A site made of an exposed β-strand and the flanks of neighboring helices poses a mixed chemical problem: a binder has to satisfy backbone hydrogen-bonding groups, cover nonpolar side chains and accommodate the polar residues among them. The target here is an MmyB-like transcription regulator ligand binding domain-containing protein, and its partner is an 86-residue minibinder. All structures and binding outcomes below are predicted, not measured.

Target sequence: MSDWRTYLQDQPSKALQEIGERDPALFAQVTNALTRLDGSSGEPVDEWGDLRNVVLAPGVTGELFVHPDADPPSVDVLRIVWLSLS

Starting binder: RYEIYVINPPVDRKKFPEPGSVAYVALRRRGDDYDLLGAVPVSPDVPGPREALLREVPDVDDRDVGLAFLRENGNLIVMRPPPDAQ

Folding the sequences together gives this model.
């Protein structure tokens, strides 16, 4: 667990609710990963390093925006993609 | 806006199913801590678990309800829905 706050926009909130209702074990993996997010999480995808891509669990990725200057510092989860469509 | 966070619920957790499970939970804030007022597990045997929780704990408002995972160490990881959900 980090001292950073983790917030979810609407899309990732709905995705995570759906995961929790259909695959509780996966929900556990994703939520555990979300509690550990901080300013060093994920692979930067922009020039300033604020946008990140992260693997949250097998078959689940997240798009993040990090706010190290916020009080307290925070991570916004902008999108969760659930790839278990096989 | 939703948030993912970890809480140490009060010792009286008799309503939560088992570690490793997912449930809708009713939480009441008490200073910097939370009281766990009830939980309804997400399972095929319980249709409409969020609605069932609201019937079980009638003094709890929508903002007090979250989707949670119980860790083996007794902590809850909680996703709280947006306060202005309609």
């Amino acid at each position: 667990m980090s001292d950073w706050r983790t917030y979810l926009q609407d899309q990732p909130s709905k995705a995570l609710q759906e995961i929790g209702e259909r695959d509780p074990a996966l929900f556990a993996q994703v939520t555990n990963a979300l509690t550990r997010l901080d300013g060093s999480s994920g692979e930067p995808v922009d020039e300033w390093g604020d946008l990140r891509n992260v693997v949250l669990a097998p078959g689940v990725t997240g798009e993040l925006f990090v706010h190290p200057d916020a009080d307290p510092p925070s991570v916004d989860v902008l999108r969760i993609v659930w790839l278990s469509l096989s | 806006r939703y948030e993912i966070y970890v809480i140490n619920p009060p010792v009286d957790r008799k309503k939560f199913p088992e570690p490793g499970s997912v449930a809708y939970v009713a939480l009441r804030r008490r200073g910097d801590d939370y009281d766990l007022l009830g939980a309804v597990p997400v399972s095929p045997d319980v249709p409409g678990p969020r609605e069932a929780l609201l019937r079980e704990v009638p003094d709890v408002d929508d903002r007090d309800v979250g989707l949670a995972f119980l860790r083996e160490n007794g902590n809850l990881i909680v996703m709280r829905p947006p306060p202005d959900a309609q």

In the starting model, the binder's first strand pairs through Y2 and I4 with target L8 and T6, while its second, fourth and fifth strands face the target helices. Each mutant is built on the current lead, initially this design.

The first mutant combines E3→F and I4→T and is predicted to bind far more weakly than the current lead. In the lead's first strand, E3 forms a salt bridge with target R5 and lies against target Y7, while I4 contacts target L8 and L34. Phenylalanine removes the charge, and threonine brings a hydroxyl to a nonpolar contact. Either could be costly, but the mutant cannot be placed reliably on the target.

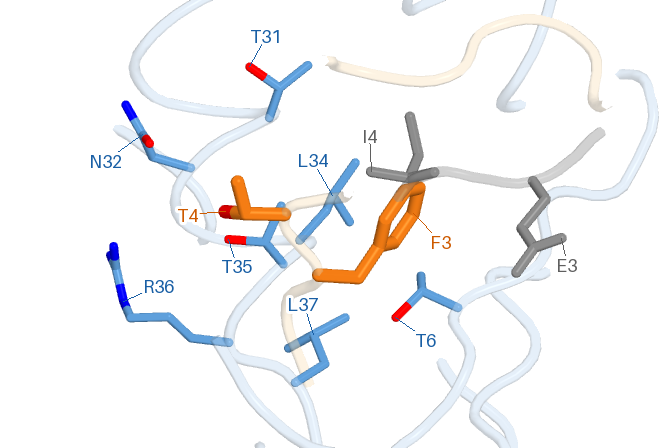
I4→T and E3→F overlaid on the starting pose, with old side chains in gray, new ones in orange and target residues, including T6, L34 and T35, in blue. In every panel, a dashed line is a polar contact in that particular model; a bond that most other predictions lack is treated as absent in the text.

Benchmarked against the current lead, the D61→S, D64→E mutant ranks higher for predicted binding. Neither loop position makes a persistent target contact before or after, so the interface does not explain the gain. Both substitutions are carried forward.

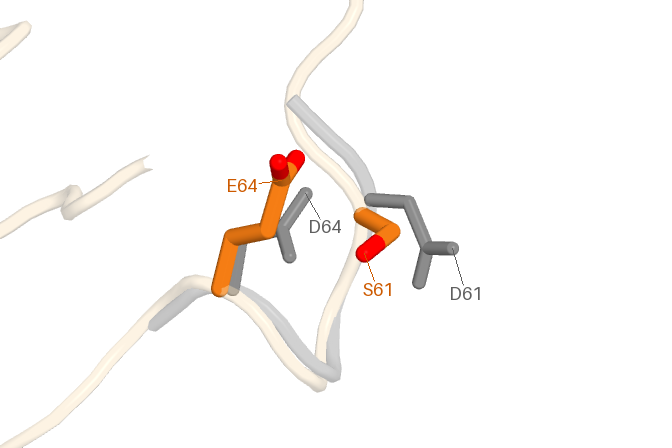
D61→S and D64→E, with no target residue near enough to be drawn.

If I4→V and Y24→E are introduced, the prediction is a large impairment of binding. V4 keeps the backbone hydrogen bond to target T6 and still reaches target L8 and L34, with one carbon fewer. On the second strand, Y24 lies against target E21 and hydrogen-bonds to it, whereas E24 makes no lasting contact. Repulsion between the two glutamates is a plausible contributor.

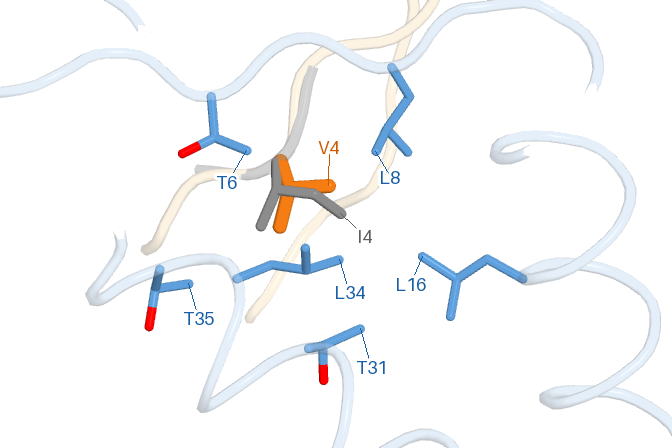
I4→V beside target T6, L8 and L34.

The mutant carrying F69→V and P82→A is predicted to bind more strongly than the current lead. On the fourth strand, valine contacts target F27 and A28 as phenylalanine does, and loop residue 82 stays against target Y7. Elsewhere, binder I4 gains contact with target T6 and binder M79 with target S13, while binder V6 loses target T35. A compact, β-branched residue may suit the strand and fit the opposing helix more easily, although the two substitutions are not separated here. Both are retained.

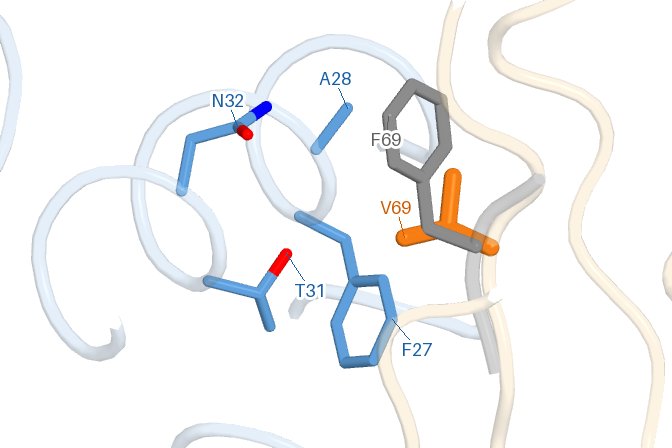
F69→V facing target F27, A28, T31 and N32.

Compared with the current lead, the I4→S, R71→L mutant ranks far lower for predicted binding. No reliable complex emerges, so the explanation rests on what is removed. Serine lacks the hydrocarbon that I4 sets against target L8 and L34, and a leucine side chain cannot reproduce the hydrogen bond from fourth-strand R71 to target N32.

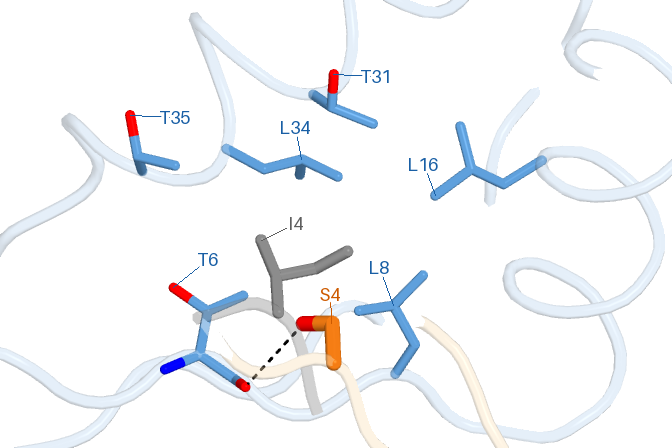
I4→S with target T6, L8, L16 and L34.

With E3→M and I4→G, the computed verdict is a severe impairment. Again the binder's placement is uncertain. Methionine has no charge to pair with target R5, and glycine offers no side chain to target L8 and L34. Its flexibility may also loosen the strand that pairs with target T6.

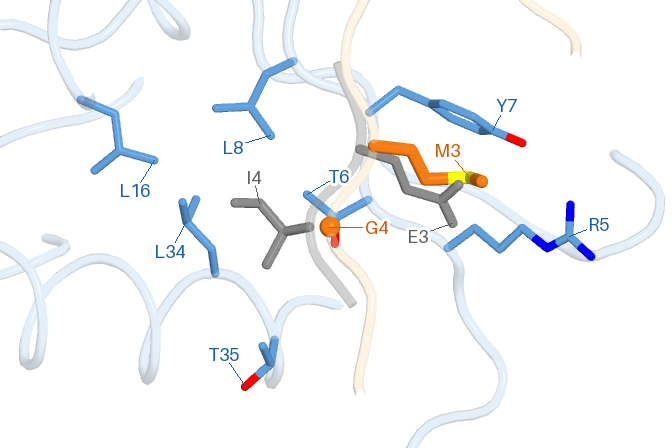
I4→G and E3→M alongside target R5, T6, Y7, L8 and L34.

A mutant with V42→S and A82→P is expected to bind more weakly than the current lead. Loop residue 42 trades its contact with target E21 for a hydrogen bond to the backbone of target G20, and the restored proline lacks alanine's contact with target Y7. The new bond apparently does not repay these losses. Proline does reach target Y7 in earlier designs, so that contact seems to depend on context.

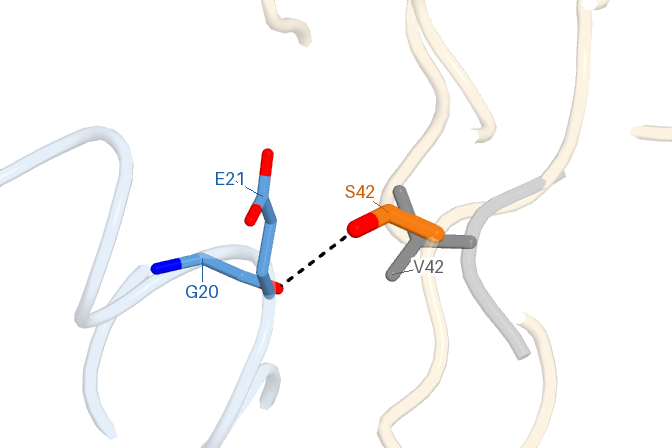
V42→S next to target G20 and E21.

Set against the current lead, the E3→D, R71→Y mutant ranks much lower for modelled binding. Aspartate keeps the charge and the contact with target Y7 but loses the salt bridge to target R5, probably because it is a methylene shorter. Y71 replaces the hydrogen bond to target N32 with bonds to target T31 and the A28 backbone, and rests against target A28 and N32. Meanwhile, side-chain packing of binder I4, I77 and A82 against target T6, N32 and Y7, respectively, disappears. New local bonds can thus accompany a poorer overall fit.

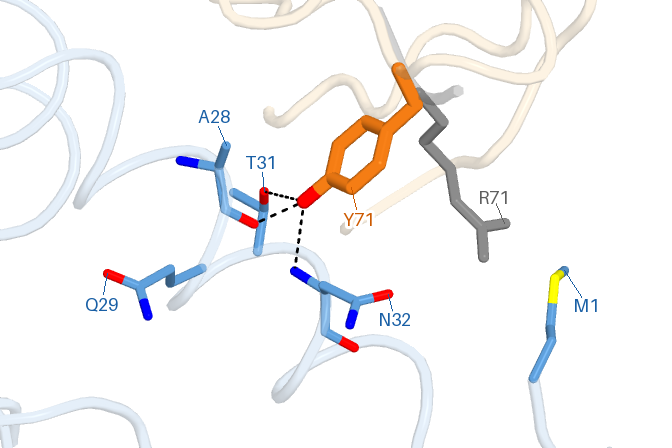
R71→Y among target A28, T31 and N32.

If L27→V and V69→Y are introduced, binding is predicted to suffer. Binder position 27, on the second strand, has no stable target contact in either form. Y69 touches target F27 and A28 just as valine does, and binder V6 regains target T35. No lost contact explains the decline, though it agrees with a preference for a small residue at 69.

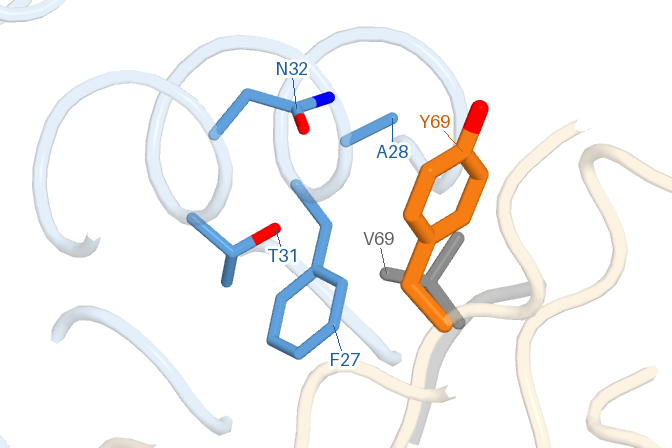
V69→Y opposite target F27 and A28.

The V69→M, M79→Q mutant is predicted to bind far more weakly than the current lead. M69 preserves the contacts with target F27 and A28. On the fifth strand, M79 lies across target S13, L16 and Q17; glutamine keeps target L16 and hydrogen-bonds to the S13 backbone, but gives up Q17. Placing an amide against leucine may carry a desolvation cost, and the longer side chain at 69 may add to the penalty.

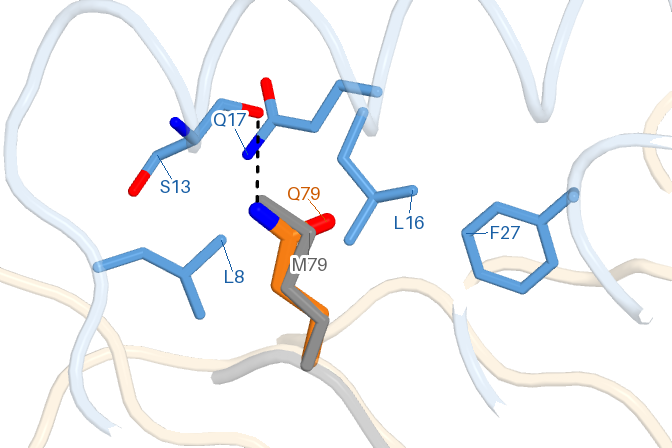
M79→Q near target S13, L16 and Q17.

Benchmarked against the current lead, the Y5→V, R71→E mutant ranks higher for predicted binding. Y5 has no persistent target contact, and V5 only grazes target R5. E71 gives up arginine's hydrogen bond and merely brushes target N32. The new interactions lie elsewhere, at target Q17, which gains a hydrogen bond with binder Y24 and a contact with binder L67. The benefit may therefore be indirect, perhaps a small shift in how the sheet sits. Both substitutions pass into the lead.

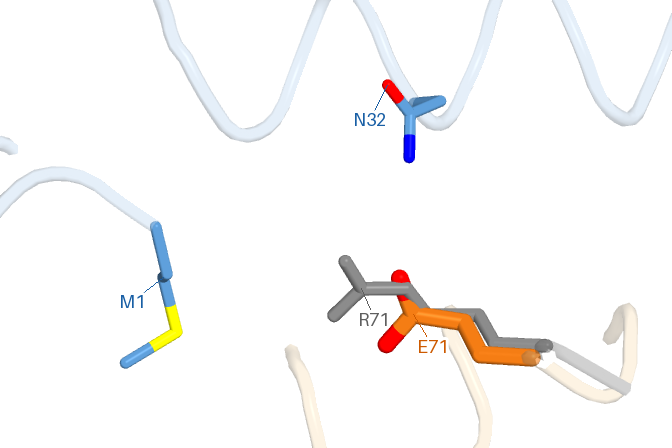
R71→E with target M1 and N32.

When E3→Y and V69→W are introduced, the predicted result is a large impairment. Tyrosine stays against target Y7 but forfeits the salt bridge to target R5. Tryptophan retains target F27 and A28 and adds a hydrogen bond to target T31, while binder I77 loses target N32. The missing charge pair and crowding by the indole are both reasonable suspects.

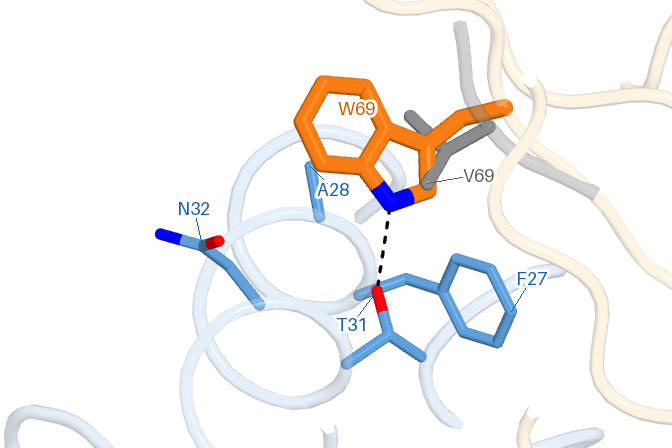
V69→W facing target F27, A28, T31 and N32.

The mutant combining I4→S and M79→I is computed to bind much more weakly than the current lead. S4 keeps the backbone hydrogen bond to target T6 but no longer reaches target L8 or L34, which suggests that strand pairing cannot stand in for nonpolar contact. I79 holds target L16 while exchanging target S13 and Q17 for L8, F27 and T31. The bond between binder Y24 and target Q17 is also lost.

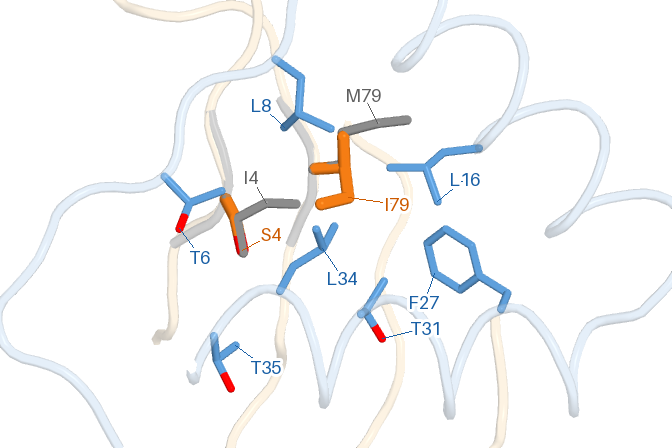
I4→S and M79→I amid target T6, L8, L16, F27 and L34.

Relative to the current lead, the I77→T, M79→Q mutant ranks lower for predicted binding. Fifth-strand I77 spans target T31, N32 and T35, whereas the smaller threonine reaches only T31. Q79 again bonds to the backbone of target S13 and leaves target Q17, which also loses its hydrogen bond with binder Y24. Both substitutions make this strand more polar, and it probably covers the helices less well.

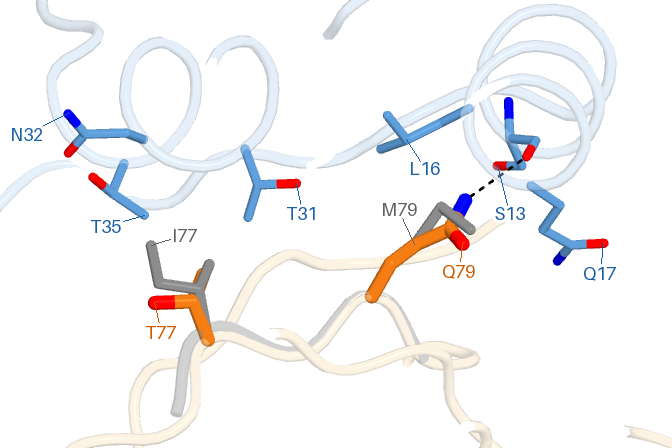
M79→Q and I77→T with target S13, L16, Q17, T31, N32 and T35.

If V5→L and V22→R are introduced, the modelled verdict is a sharp impairment. L5 loses the marginal contact with target R5. On the second strand, V22 sits against the nonpolar rings of target P24 and F27; arginine keeps F27 but leaves P24 and bonds to the backbone of target G20. Binder M79 gains target L8, yet binder Y2 loses its packing there, binder I4 loses target L34, and binder Y24 loses its bond to target Q17. These scattered changes suggest that the long, charged side chain displaces the sheet.

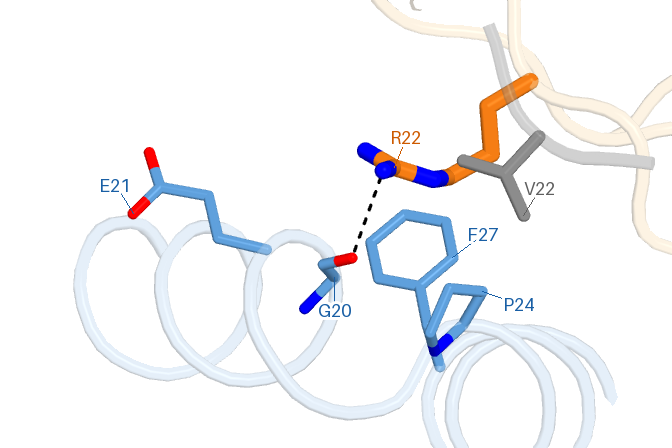
V22→R beside target G20, E21, P24 and F27.

The V6→L, I77→F mutant is predicted to bind far more weakly than the current lead. Both larger residues keep their partners: target M1 for first-strand position 6, and target T31, N32 and T35 for position 77. Binder V22 gains target G20, while binder Y24 no longer lies against target E21. Such modest changes hardly explain so large a drop, although excess bulk is a possible cause.

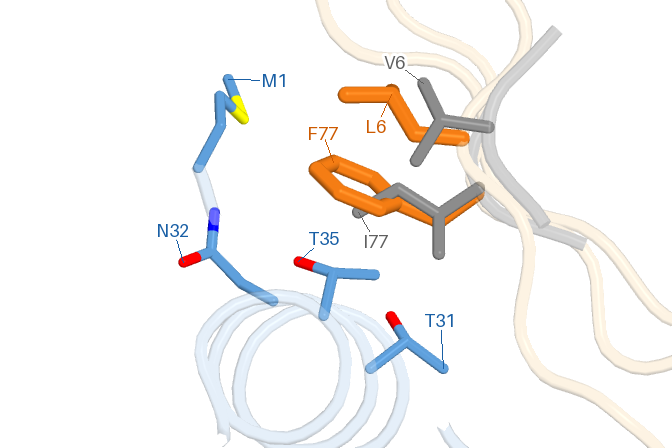
I77→F and V6→L near target M1, T31, N32 and T35.

Compared with the current lead, the L54→G, P81→D mutant ranks far lower for computed binding. Neither position has a lasting target contact before or after. Even so, packing of binder Y2 against target L8 and of binder Y24 against target E21 is lost, and binder V22 gains target G20. Glycine at 54 could destabilize the binder's helix, and replacing P81 could relax the fifth strand, so the effect may act through the fold.

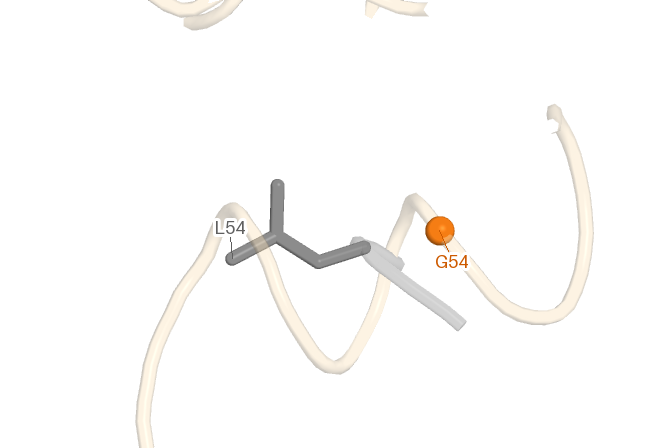
L54→G, with no target residue within drawing range.

With R1→K and L67→V, the expected verdict for binding is impairment. Lysine preserves the N-terminal residue's charge and its contact with target Y7. Fourth-strand L67 bridges target Q17 and F27, but the shorter valine reaches only F27. Binder M79 picks up packing against target L8 as binder Y2 loses it, and binder Y24 loses its bond to target Q17. Reduced reach at 67 is a plausible cause.

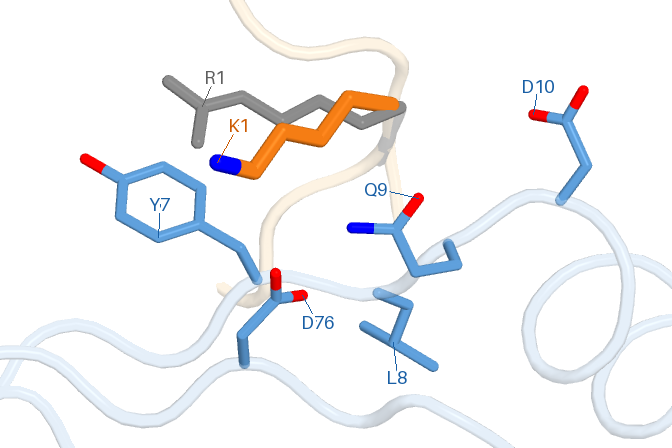
R1→K with target Y7, L8, Q9, D10 and D76.

The best design overall carries Y5→V, D61→S, D64→E, F69→V, R71→E and P82→A. It ranks far above the starting binder for predicted binding, and its interface is modelled with confidence.

Final binder: RYEIVVINPPVDRKKFPEPGSVAYVALRRRGDDYDLLGAVPVSPDVPGPREALLREVPDVSDREVGLAVLEENGNLIVMRPAPDAQ

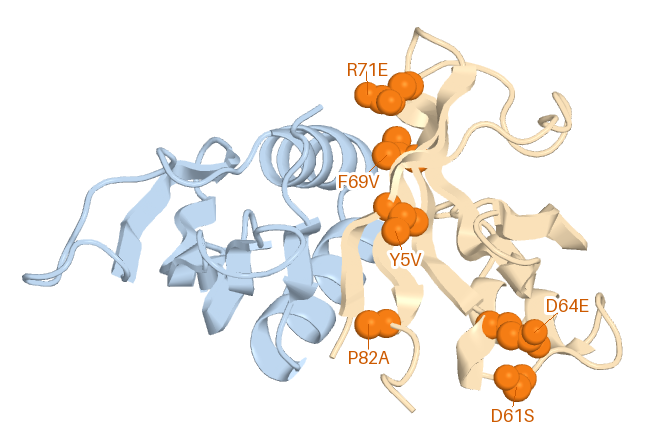
The final complex, with the target in pale blue, the binder in pale orange and side chains that differ from the start as orange spheres.

The predictions favor a binder that pairs with the target's strand and covers the adjoining helices with mostly medium-sized nonpolar side chains. Because substitutions come in pairs, preferences at single positions are inferences. On the first strand, Y2 and I4 supply backbone hydrogen bonds, isoleucine at 4 covers target L8 and L34, and glutamate at 3 has both the charge and the length to engage target R5. Over the helices, the favored binder residues are valine at 22 for target P24 and F27, tyrosine at 24 for hydrogen bonds to target Q17 and E21, and valine at 42 for target E21. Leucine at 67 spans target Q17 and F27, a compact valine at 69 meets target F27 and A28, isoleucine at 77 covers target T31, N32 and T35, and methionine at 79 lies along target S13, L16 and Q17.

The predictions disfavor smaller or polar residues at binder position 4, replacement of E3, arginine at 22, glutamate at 24, added bulk at 69 or 77, and polar residues at 77 or 79. A hydrogen bond from position 71 appears dispensable, and a new hydrogen bond is no assurance of a gain. Positions outside the interface also deserve care, since changes there move predicted binding in both directions.